# A minibinder against a Streptomyces anti-sigma factor antagonist

The target is an anti-sigma factor antagonist from Streptomyces, or possibly one domain of it. Proteins of this family help regulate bacterial transcription by binding anti-sigma factors.

Target sequence: MTHFPEAPGLASLPHGADEGITVSARPTADGTAVTIRGELDIVSAASLRTCLFQAITACADGGGLALDLSQVTFCDSTGLNVLLLARRRALGEHHTMVITAAGPQVTRLLETTGAAPLFTGTTRQLNSGENET

The starting binder, a helical protein of 84 residues: SEKEEQLELTAEIIEEVAKENGVDPDEIIEGMNSDDSAVAYINYLFKDYEESWGYDEEELLEIIILLKALALDYIRYREYLENQ

The predicted pose of the binder on its target:
Amino acid sequence: MTHFPEAPGLASLPHGADEGITVSARPTADGTAVTIRGELDIVSAASLRTCLFQAITACADGGGLALDLSQVTFCDSTGLNVLLLARRRALGEHHTMVITAAGPQVTRLLETTGAAPLFTGTTRQLNSGENET
Amino acid sequence: SEKEEQLELTAEIIEEVAKENGVDPDEIIEGMNSDDSAVAYINYLFKDYEESWGYDEEELLEIIILLKALALDYIRYREYLENQ
């Protein structure tokens, strides 16, 4: 079994310096809704990972996590890696994780890399899918 | 800079993944240095991964996804350097 490498320095660095993201979570009828703003990259990765893992831990039994990424303006491979790690953690705790909305750059990244199907769980389409951007 | 550190980390990840999957890492890295689409090169290299590699299908899918994302990072970094 091949493990995804984690960015070597992230676990050992102080959190919170120049993070540039906002993550909020709220309970819903179907689990937890998570809204993320800003850029998902090496600067924000540790904070993003911490917030997503906390939301997964707090998610009600049998519930799923719905990620609203519509206000994420940029995501690179480091940001995508955190999303993949969070998805695998959620599945291990018996939750689904779906992306319910994404802006044009994130949508293109998910489509170009082939990641989009991994995040379409119980939701058949992303909110921005109609625009294809 | 953080961008230079990210590129070095990217190369280390590619080498590690390539070794675990029995692929020459220099082929992956050289494909990513092309001005053509590095994503197309990754797709070509791994086009039949479900049948060819014998690894867990989901693990391979996530590895390939991350390699494509790394290729896009590398292309953006090269464009950044050219415009300095």
């Amino acid at each position: 079994m091949t493990h995804f490498p984690e960015a070597p320095g992230l676990a050992s660095l102080p959190h919170g310096a120049d993070e540039g993201i906002t993550v909020s979570a709220r309970p819903t009828a179907d689990g937890t809704a998570v809204t993320i703003r800003g850029e998902l990259d090496i600067v924000s990765a540790a904070s993003l990972r911490t917030c997503l893992f906390q939301a997964i831990t707090a998610c009600a039994d049998g519930g799923g996590l719905a990620l609203d990424l519509s206000q994420v303006t940029f995501c690179d491979s480091t940001g995508l890696n955190v999303l993949l790690l969070a998805r695998r953690r959620a599945l291990g705790e018996h939750h689904t994780m779906v992306i319910t909305a994404a802006g044009p750059q994130v949508t293109r990244l998910l489509e170009t890399t082939g990641a989009a199907p991994l995040f379409t769980g119980t939701t058949r389409q992303l909110n921005s899918g109609e625009n294809e951007t | 800079s953080e961008k230079e550190e990210q590129l070095e980390l990217t190369a280390e990840i590619i080498e590690e993944v390539a070794k675990e999957n029995g692929v020459d890492p220099d082929e992956i890295i050289e494909g990513m240095n092309s001005d053509d689409s590095a994503v197309a090169y990754i797709n070509y290299l791994f086009k039949d991964y479900e049948e060819s590699w014998g690894y867990d299908e989901e693990e391979l899918l996530e590895i390939i996804i991350l390699l494509k994302a790394l290729a896009l990072d590398y292309i953006r970094y090269r464009e950044y350097l050219e415009n300095q």

The site includes two largely helical stretches of the target, F74 to R88 and T112 to L118, with the binder's helix 4 lying against both. Every structure and binding outcome here is computed, and none comes from measurement. Each mutant is made from, and compared with, the best design so far, called the parent.

## The periphery and the acidic start of helix 4

The first mutant is E2K, in the binder's helix 1, where the glutamate only grazes target V43. The variant shows improved predicted binding and becomes the parent. The lysine finds no lasting partner, but the binder settles differently: its I65 and L66 now reach target L80, while its L70 leaves target S77. The benefit seems indirect, perhaps arising from this closer nonpolar fit.

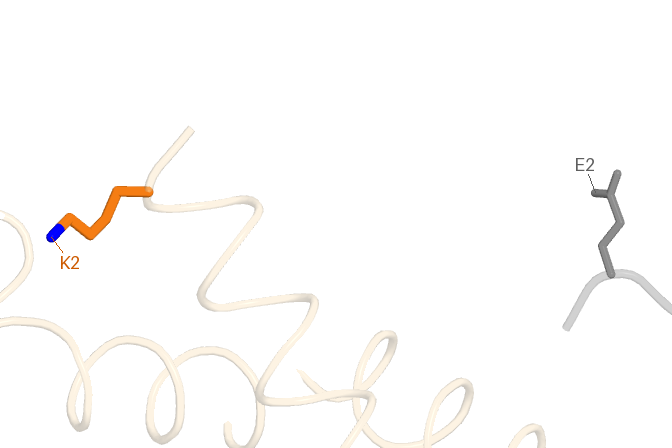
E2K, with no target residue near enough to draw; close-ups show the old side chain in gray, the new one in orange and target residues in blue. Each close-up shows one of several predicted models, with close polar atoms joined by dashes; some don't hold up in repeat predictions, and the text doesn't count them.

E62D shortens a helix 4 glutamate that forms salt bridges with target R87 and R88. The model returns impaired binding. The aspartate keeps the bridge to R88 and touches target L84, but the binder moves, and both this position and binder E58 lose R87. The charge is the same, so the likely deficit is reach.

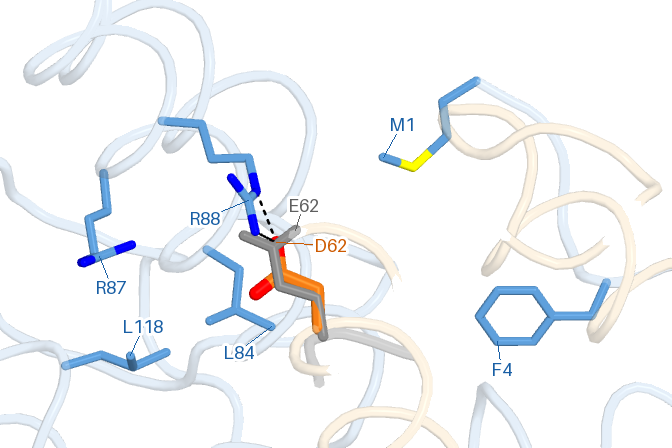
E62D with target M1, F4, L84, R87, R88 and L118.

D35W places a large aromatic group in a binder loop, where the aspartate has no consistent contact with the target. For this variant, predicted binding comes out as a loss relative to the parent. The tryptophan finds no partner either, and the contacts offer no explanation.

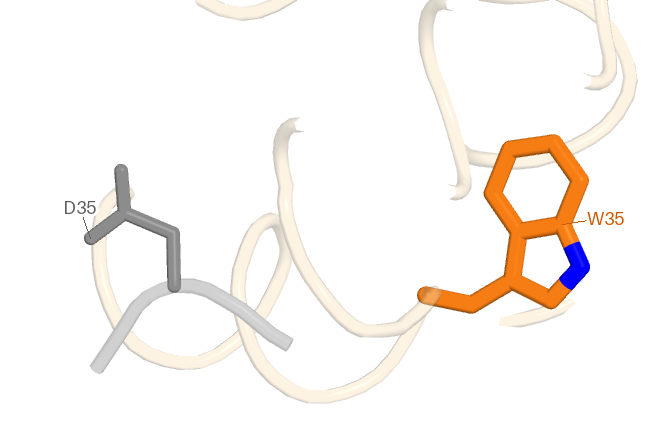
D35W, with no target residue close enough to appear.

## The middle of helix 4

I65T alters a binder isoleucine nestled among target L80, T113, G114, A115 and L118. Under this replacement, computed affinity moves sharply downward. The threonine still touches T113 and A115 and hydrogen-bonds to the T113 backbone, but it loses G114 and both leucines as the binder repositions. A hydrogen bond appears to be poor compensation for nonpolar bulk in this hollow.

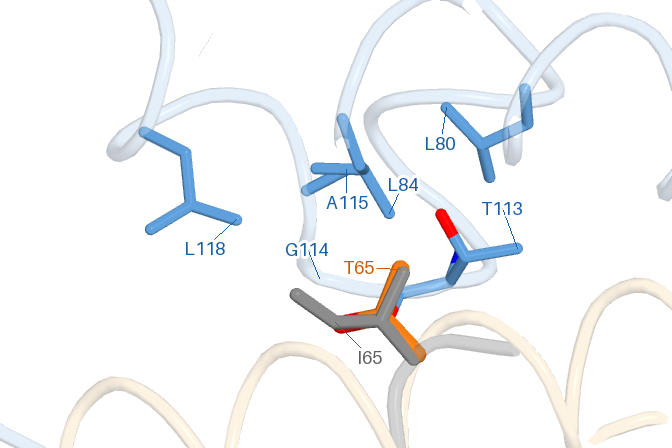
I65T with target L80, L84, T113, G114, A115 and L118.

Next door, binder L66 rests against target L80, N81 and L84. Its replacement, L66V, gives a much worse binder in the prediction. The pose changes, and the valine only brushes target S77, N81 and L84. Hydrophobicity alone seems insufficient: valine is shorter, branches close to the backbone and suits a helix less well.

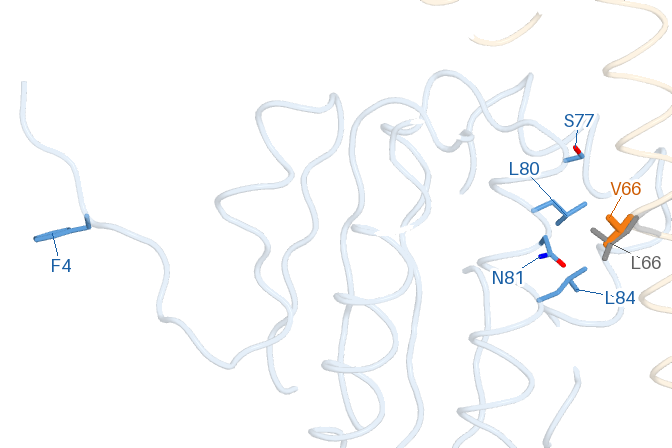
L66V with target F4, S77, L80, N81 and L84.

## The flanks of helices 3 and 4

Y74S+Y80T exchanges two tyrosines of binder helix 4 for small polar residues. Y74 has no regular partner, while Y80 leans on target P14. The variant shows greatly reduced binding in the model. Neither new side chain engages the target, and the binder is displaced. Losing a ring against proline may matter, as may weaker packing within the binder, but the two replacements cannot be separated.

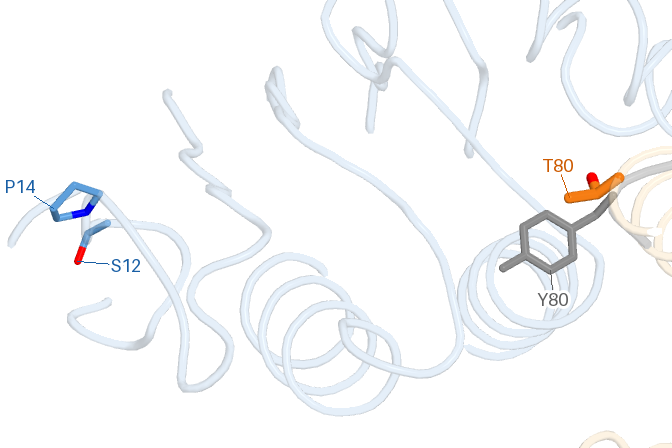
Y80T with target S12 and P14.

In Y41L+L72D, the binder's helix 3 tyrosine starts against target A7 and P8, and its helix 4 leucine against target T112. The calculation reports severely impaired binding. The binder reorients, its L41 makes no sustained contact, and its D72 only skims target R108 and L109. A carboxylate is costly to strip of water and plausibly ill suited to the leucine's place, though either replacement could be responsible.

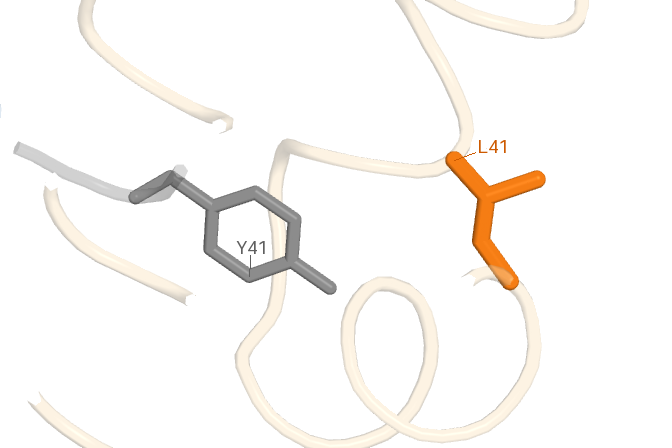
Y41L, with no target residue within drawing range.

S37I+L61A enlarges a helix 3 serine that touches target P8 and trims a helix 4 leucine that touches target L118. The predicted result is a loss against the parent. Both positions disengage. In the altered pose, binder K3 pairs with target D41, binder Q6 hydrogen-bonds to target T78, and binder L70 regains target S77. These additions apparently fail to make up for what the two positions give away.

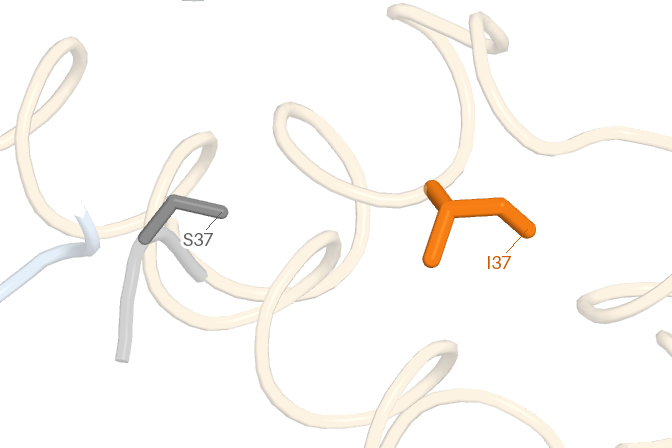
S37I, with no target residue near enough to show.

D73E+Y74F changes adjacent residues of helix 4. Binder D73 hydrogen-bonds to the side chain and backbone of target S77, despite lying near the like charge of target D76; binder Y74 has no settled partner. With this pair, modelled affinity moves downward. The glutamate keeps the hydrogen bonds and presses against D76, while the phenylalanine stays unengaged. The binder slides, making a few contacts elsewhere, but its R76 leaves target F74. That loss and the crowding of negative charges are possible causes.

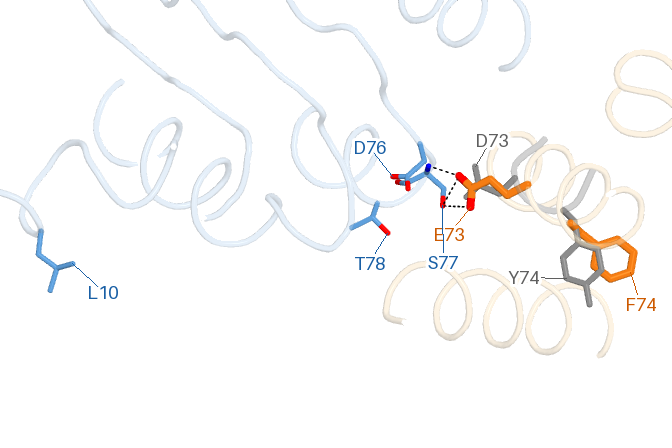
D73E+Y74F with target L10, D76, S77 and T78.

Y41R returns to the helix 3 tyrosine that lies against target A7 and P8. The prediction is a better binder, and this mutant becomes the parent, carrying E2K with it. The arginine lies along target F4 and hydrogen-bonds to target T78. Its long chain and flat, hydrogen-donating tip probably suit a spot that offers both an aromatic ring and polar groups.

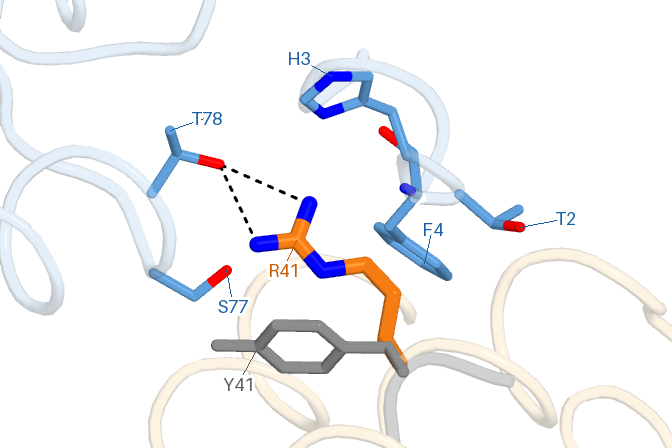
Y41R with target T2, H3, F4, S77 and T78.

Y80L replaces a helix 4 tyrosine that, in this parent, has no persistent contact with the target. The variant shows reduced predicted binding. The leucine makes no contact either, and the binder's placement changes. Direct contacts do not account for the result, although both mutants lacking this tyrosine fare worse than their parents.

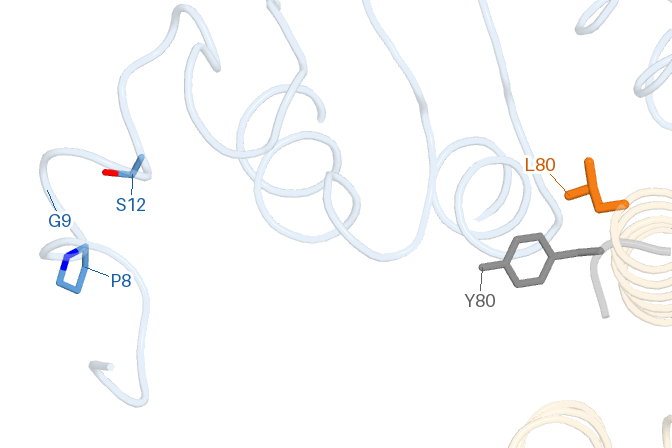
Y80L with target P8, G9 and S12.

## The contact face of helix 4

E58Y removes a binder glutamate that forms a salt bridge with target R87. The model indicates impaired binding. The tyrosine finds no stable partner, and the binder moves. Together with E62D, this suggests that pairing with R87 helps to anchor this end of the helix.

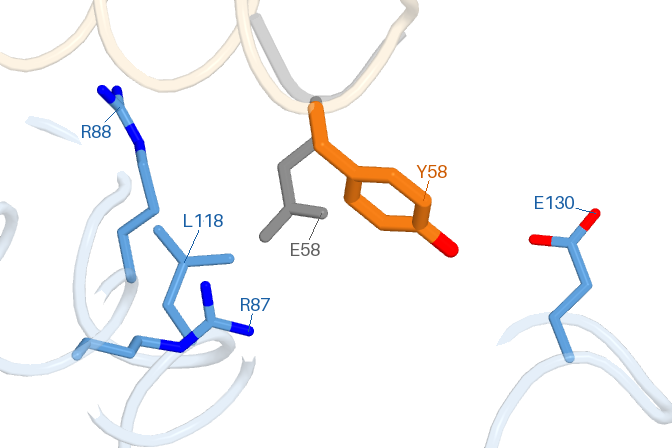
E58Y with target R87, R88, L118 and E130.

A69G deletes the methyl group that the binder sets against target S77. When binding is computed for this variant, the result is approximate parity, and the parent stays. The glycine has only a glancing contact with target S77 and T113. The methyl group seems to contribute little, even amid the interface.

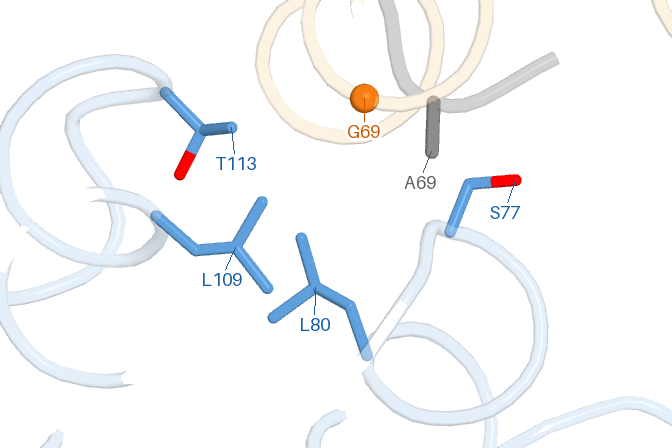
A69G with target S77, L80, L109 and T113.

D73E now appears alone, lengthening the binder aspartate that hydrogen-bonds to the side chain and backbone of target S77. Under this replacement, predicted affinity falls. The glutamate reaches target F4, remains near target D76 and keeps a hydrogen bond to S77, but loses the one to its backbone. Binder R76 again leaves target F74. Since the backbone bond survives in D73E+Y74F, the more consistent explanation is that the longer side chain nudges the helix out of place.

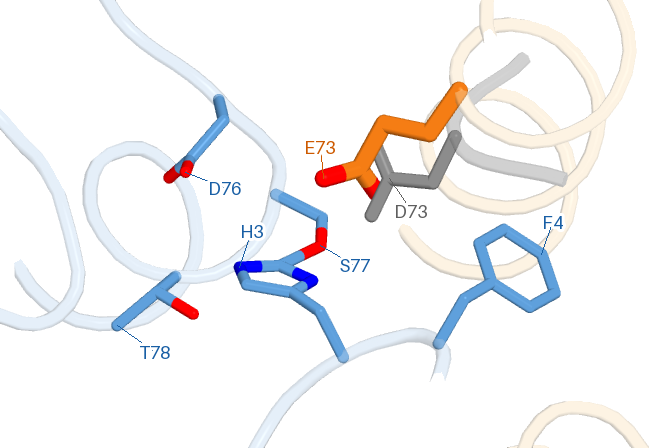
D73E with target H3, F4, D76, S77 and T78.

## Around the margins of the interface

A38V+W53D changes a helix 3 alanine and a loop tryptophan, neither in regular contact with the target. The prediction is essentially no change in binding, so neither replacement is kept. The valine meets target S77 and T78, while the aspartate remains unengaged. Binder R41 gains target N81 and L85 in the adjusted pose, but also approaches the like charge of target R88. Gains and penalties may cancel.

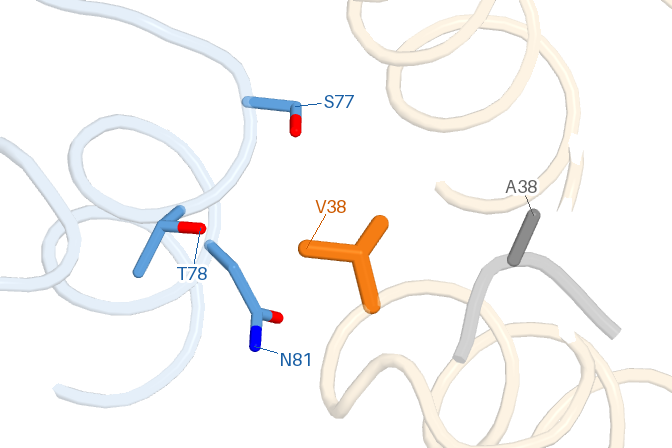
A38V with target S77, T78 and N81.

K68L+Y77I alters two residues of binder helix 4: a lysine that lies against target T113 and a tyrosine with no firm partner. The variant shows much weaker binding in the model. The leucine still touches T113, the isoleucine makes no lasting contact, and the binder sits differently. The contacts explain little, and the loss cannot be assigned to either replacement.

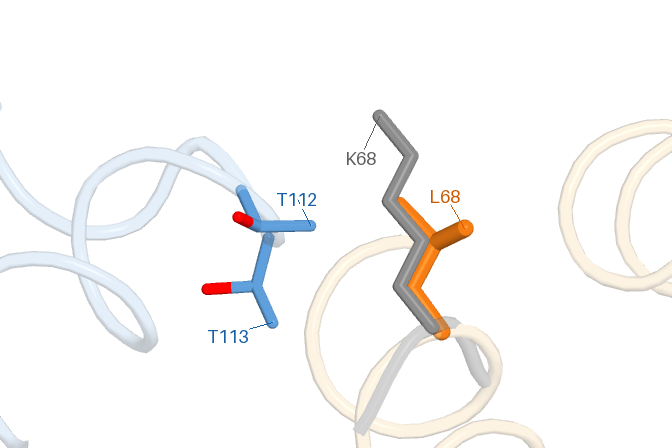
K68L with target T112 and T113.

A69T+Y77L enlarges the binder alanine beside target S77 and replaces the same unengaged tyrosine. The model returns roughly unaltered binding, and the parent is retained. The threonine touches target S77 and L80, while the leucine has no partner. As the binder adjusts, its K68 hydrogen-bonds to the backbone of target T113 and its I65 loses target L80. This looks like an even trade, and it suggests that losing the tyrosine does not by itself explain the preceding result.

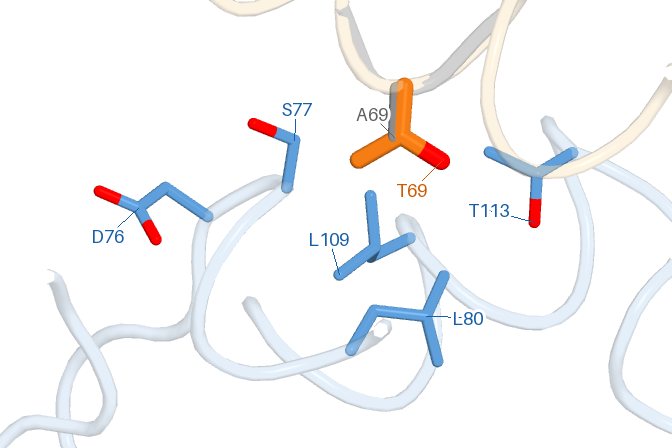
A69T with target D76, S77, L80, L109 and T113.

Y49W+A71T changes one residue in binder helix 3 and one in helix 4, neither consistently touching the target. For this variant, predicted binding is a gain over the parent, and both replacements are carried forward. The new side chains do not engage the target, but binder S37 now meets target A7, and binder Y77 meets target G9. A subtle adjustment within the binder may present these residues better, though neither replacement can be credited alone.

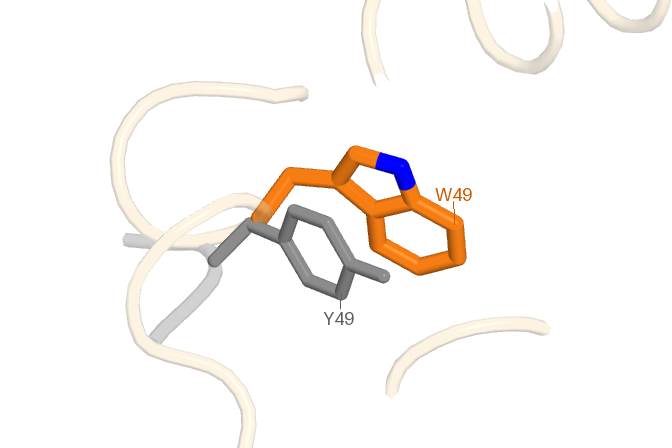
Y49W, with no target residue close enough to draw.

I64T puts a polar group in place of a helix 4 isoleucine that has no stable contact with the target. Under this replacement, expected affinity moves downward. The threonine has no partner either, yet binder S37 and Y77 lose target A7 and G9, and binder R41 loses a hydrogen bond it has in this parent to the backbone of target P5. The isoleucine may support the internal packing that holds these residues in position.

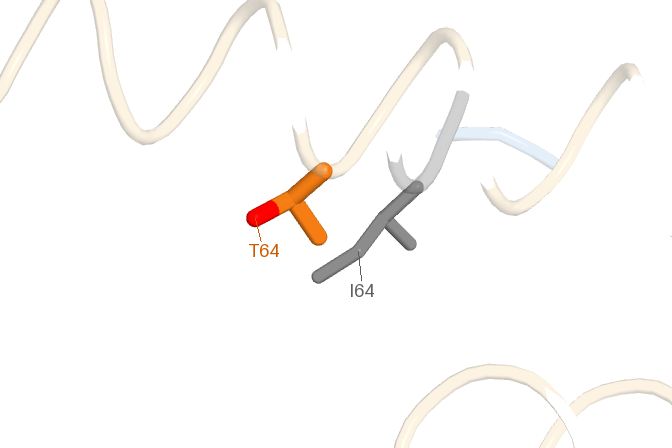
I64T, with no target residue in drawing range.

## What the target asks of a binder

The best design overall is E2K+Y41R+Y49W+A71T. Its predicted binding is far better than that of the starting design, and its interface is modelled with confidence.

Final sequence: SKKEEQLELTAEIIEEVAKENGVDPDEIIEGMNSDDSAVARINYLFKDWEESWGYDEEELLEIIILLKALTLDYIRYREYLENQ

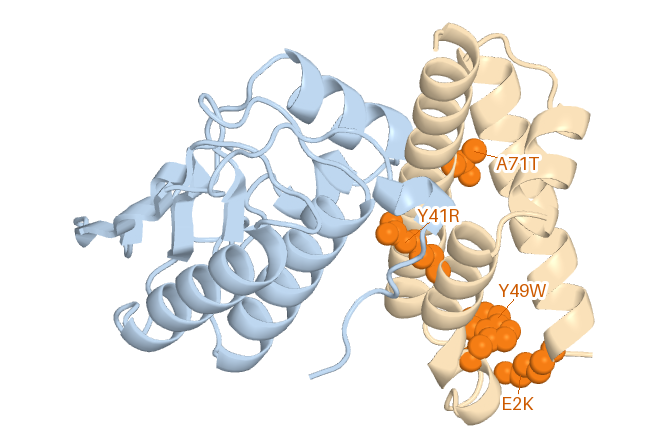
The whole final complex, with the target in pale blue, the binder in pale orange and the side chains that differ from the start as orange spheres.

The predictions favor a nonpolar center on helix 4, with full-sized side chains. Binder I65 fills the hollow among target L80, T113, A115 and L118, and binder L66 covers target L80, N81 and L84. Binder L61 and L72 extend this surface to target L118 and T112, although they are only tested in double mutants. Position 69 is more forgiving, accepting glycine and, alongside Y77L, threonine.

On either side, the predictions favor polar residues of matching length: glutamates at binder positions 58 and 62 for target R87 and R88, and aspartate at 73 for target S77, with binder R76 against target F74.

The target's N-terminal segment supplies a further surface. Arginine is preferred to tyrosine at binder position 41, where it finally meets target F4 and the P5 backbone. Binder S37, Y44, L45 and K47 also line this segment, while binder Y74, Y77 and Y80 lie along target G9, L10, L13 and P14.

The predictions argue against shrinking the central hydrophobic residues, making position 65 polar, removing the charge at 58 or changing the length of the acids at 62 and 73. They also caution against treating residues without target contacts as free to change: replacements at binder positions 35, 64 and 80 each weaken modelled binding, while three of the four retained replacements make no lasting contact with the target themselves.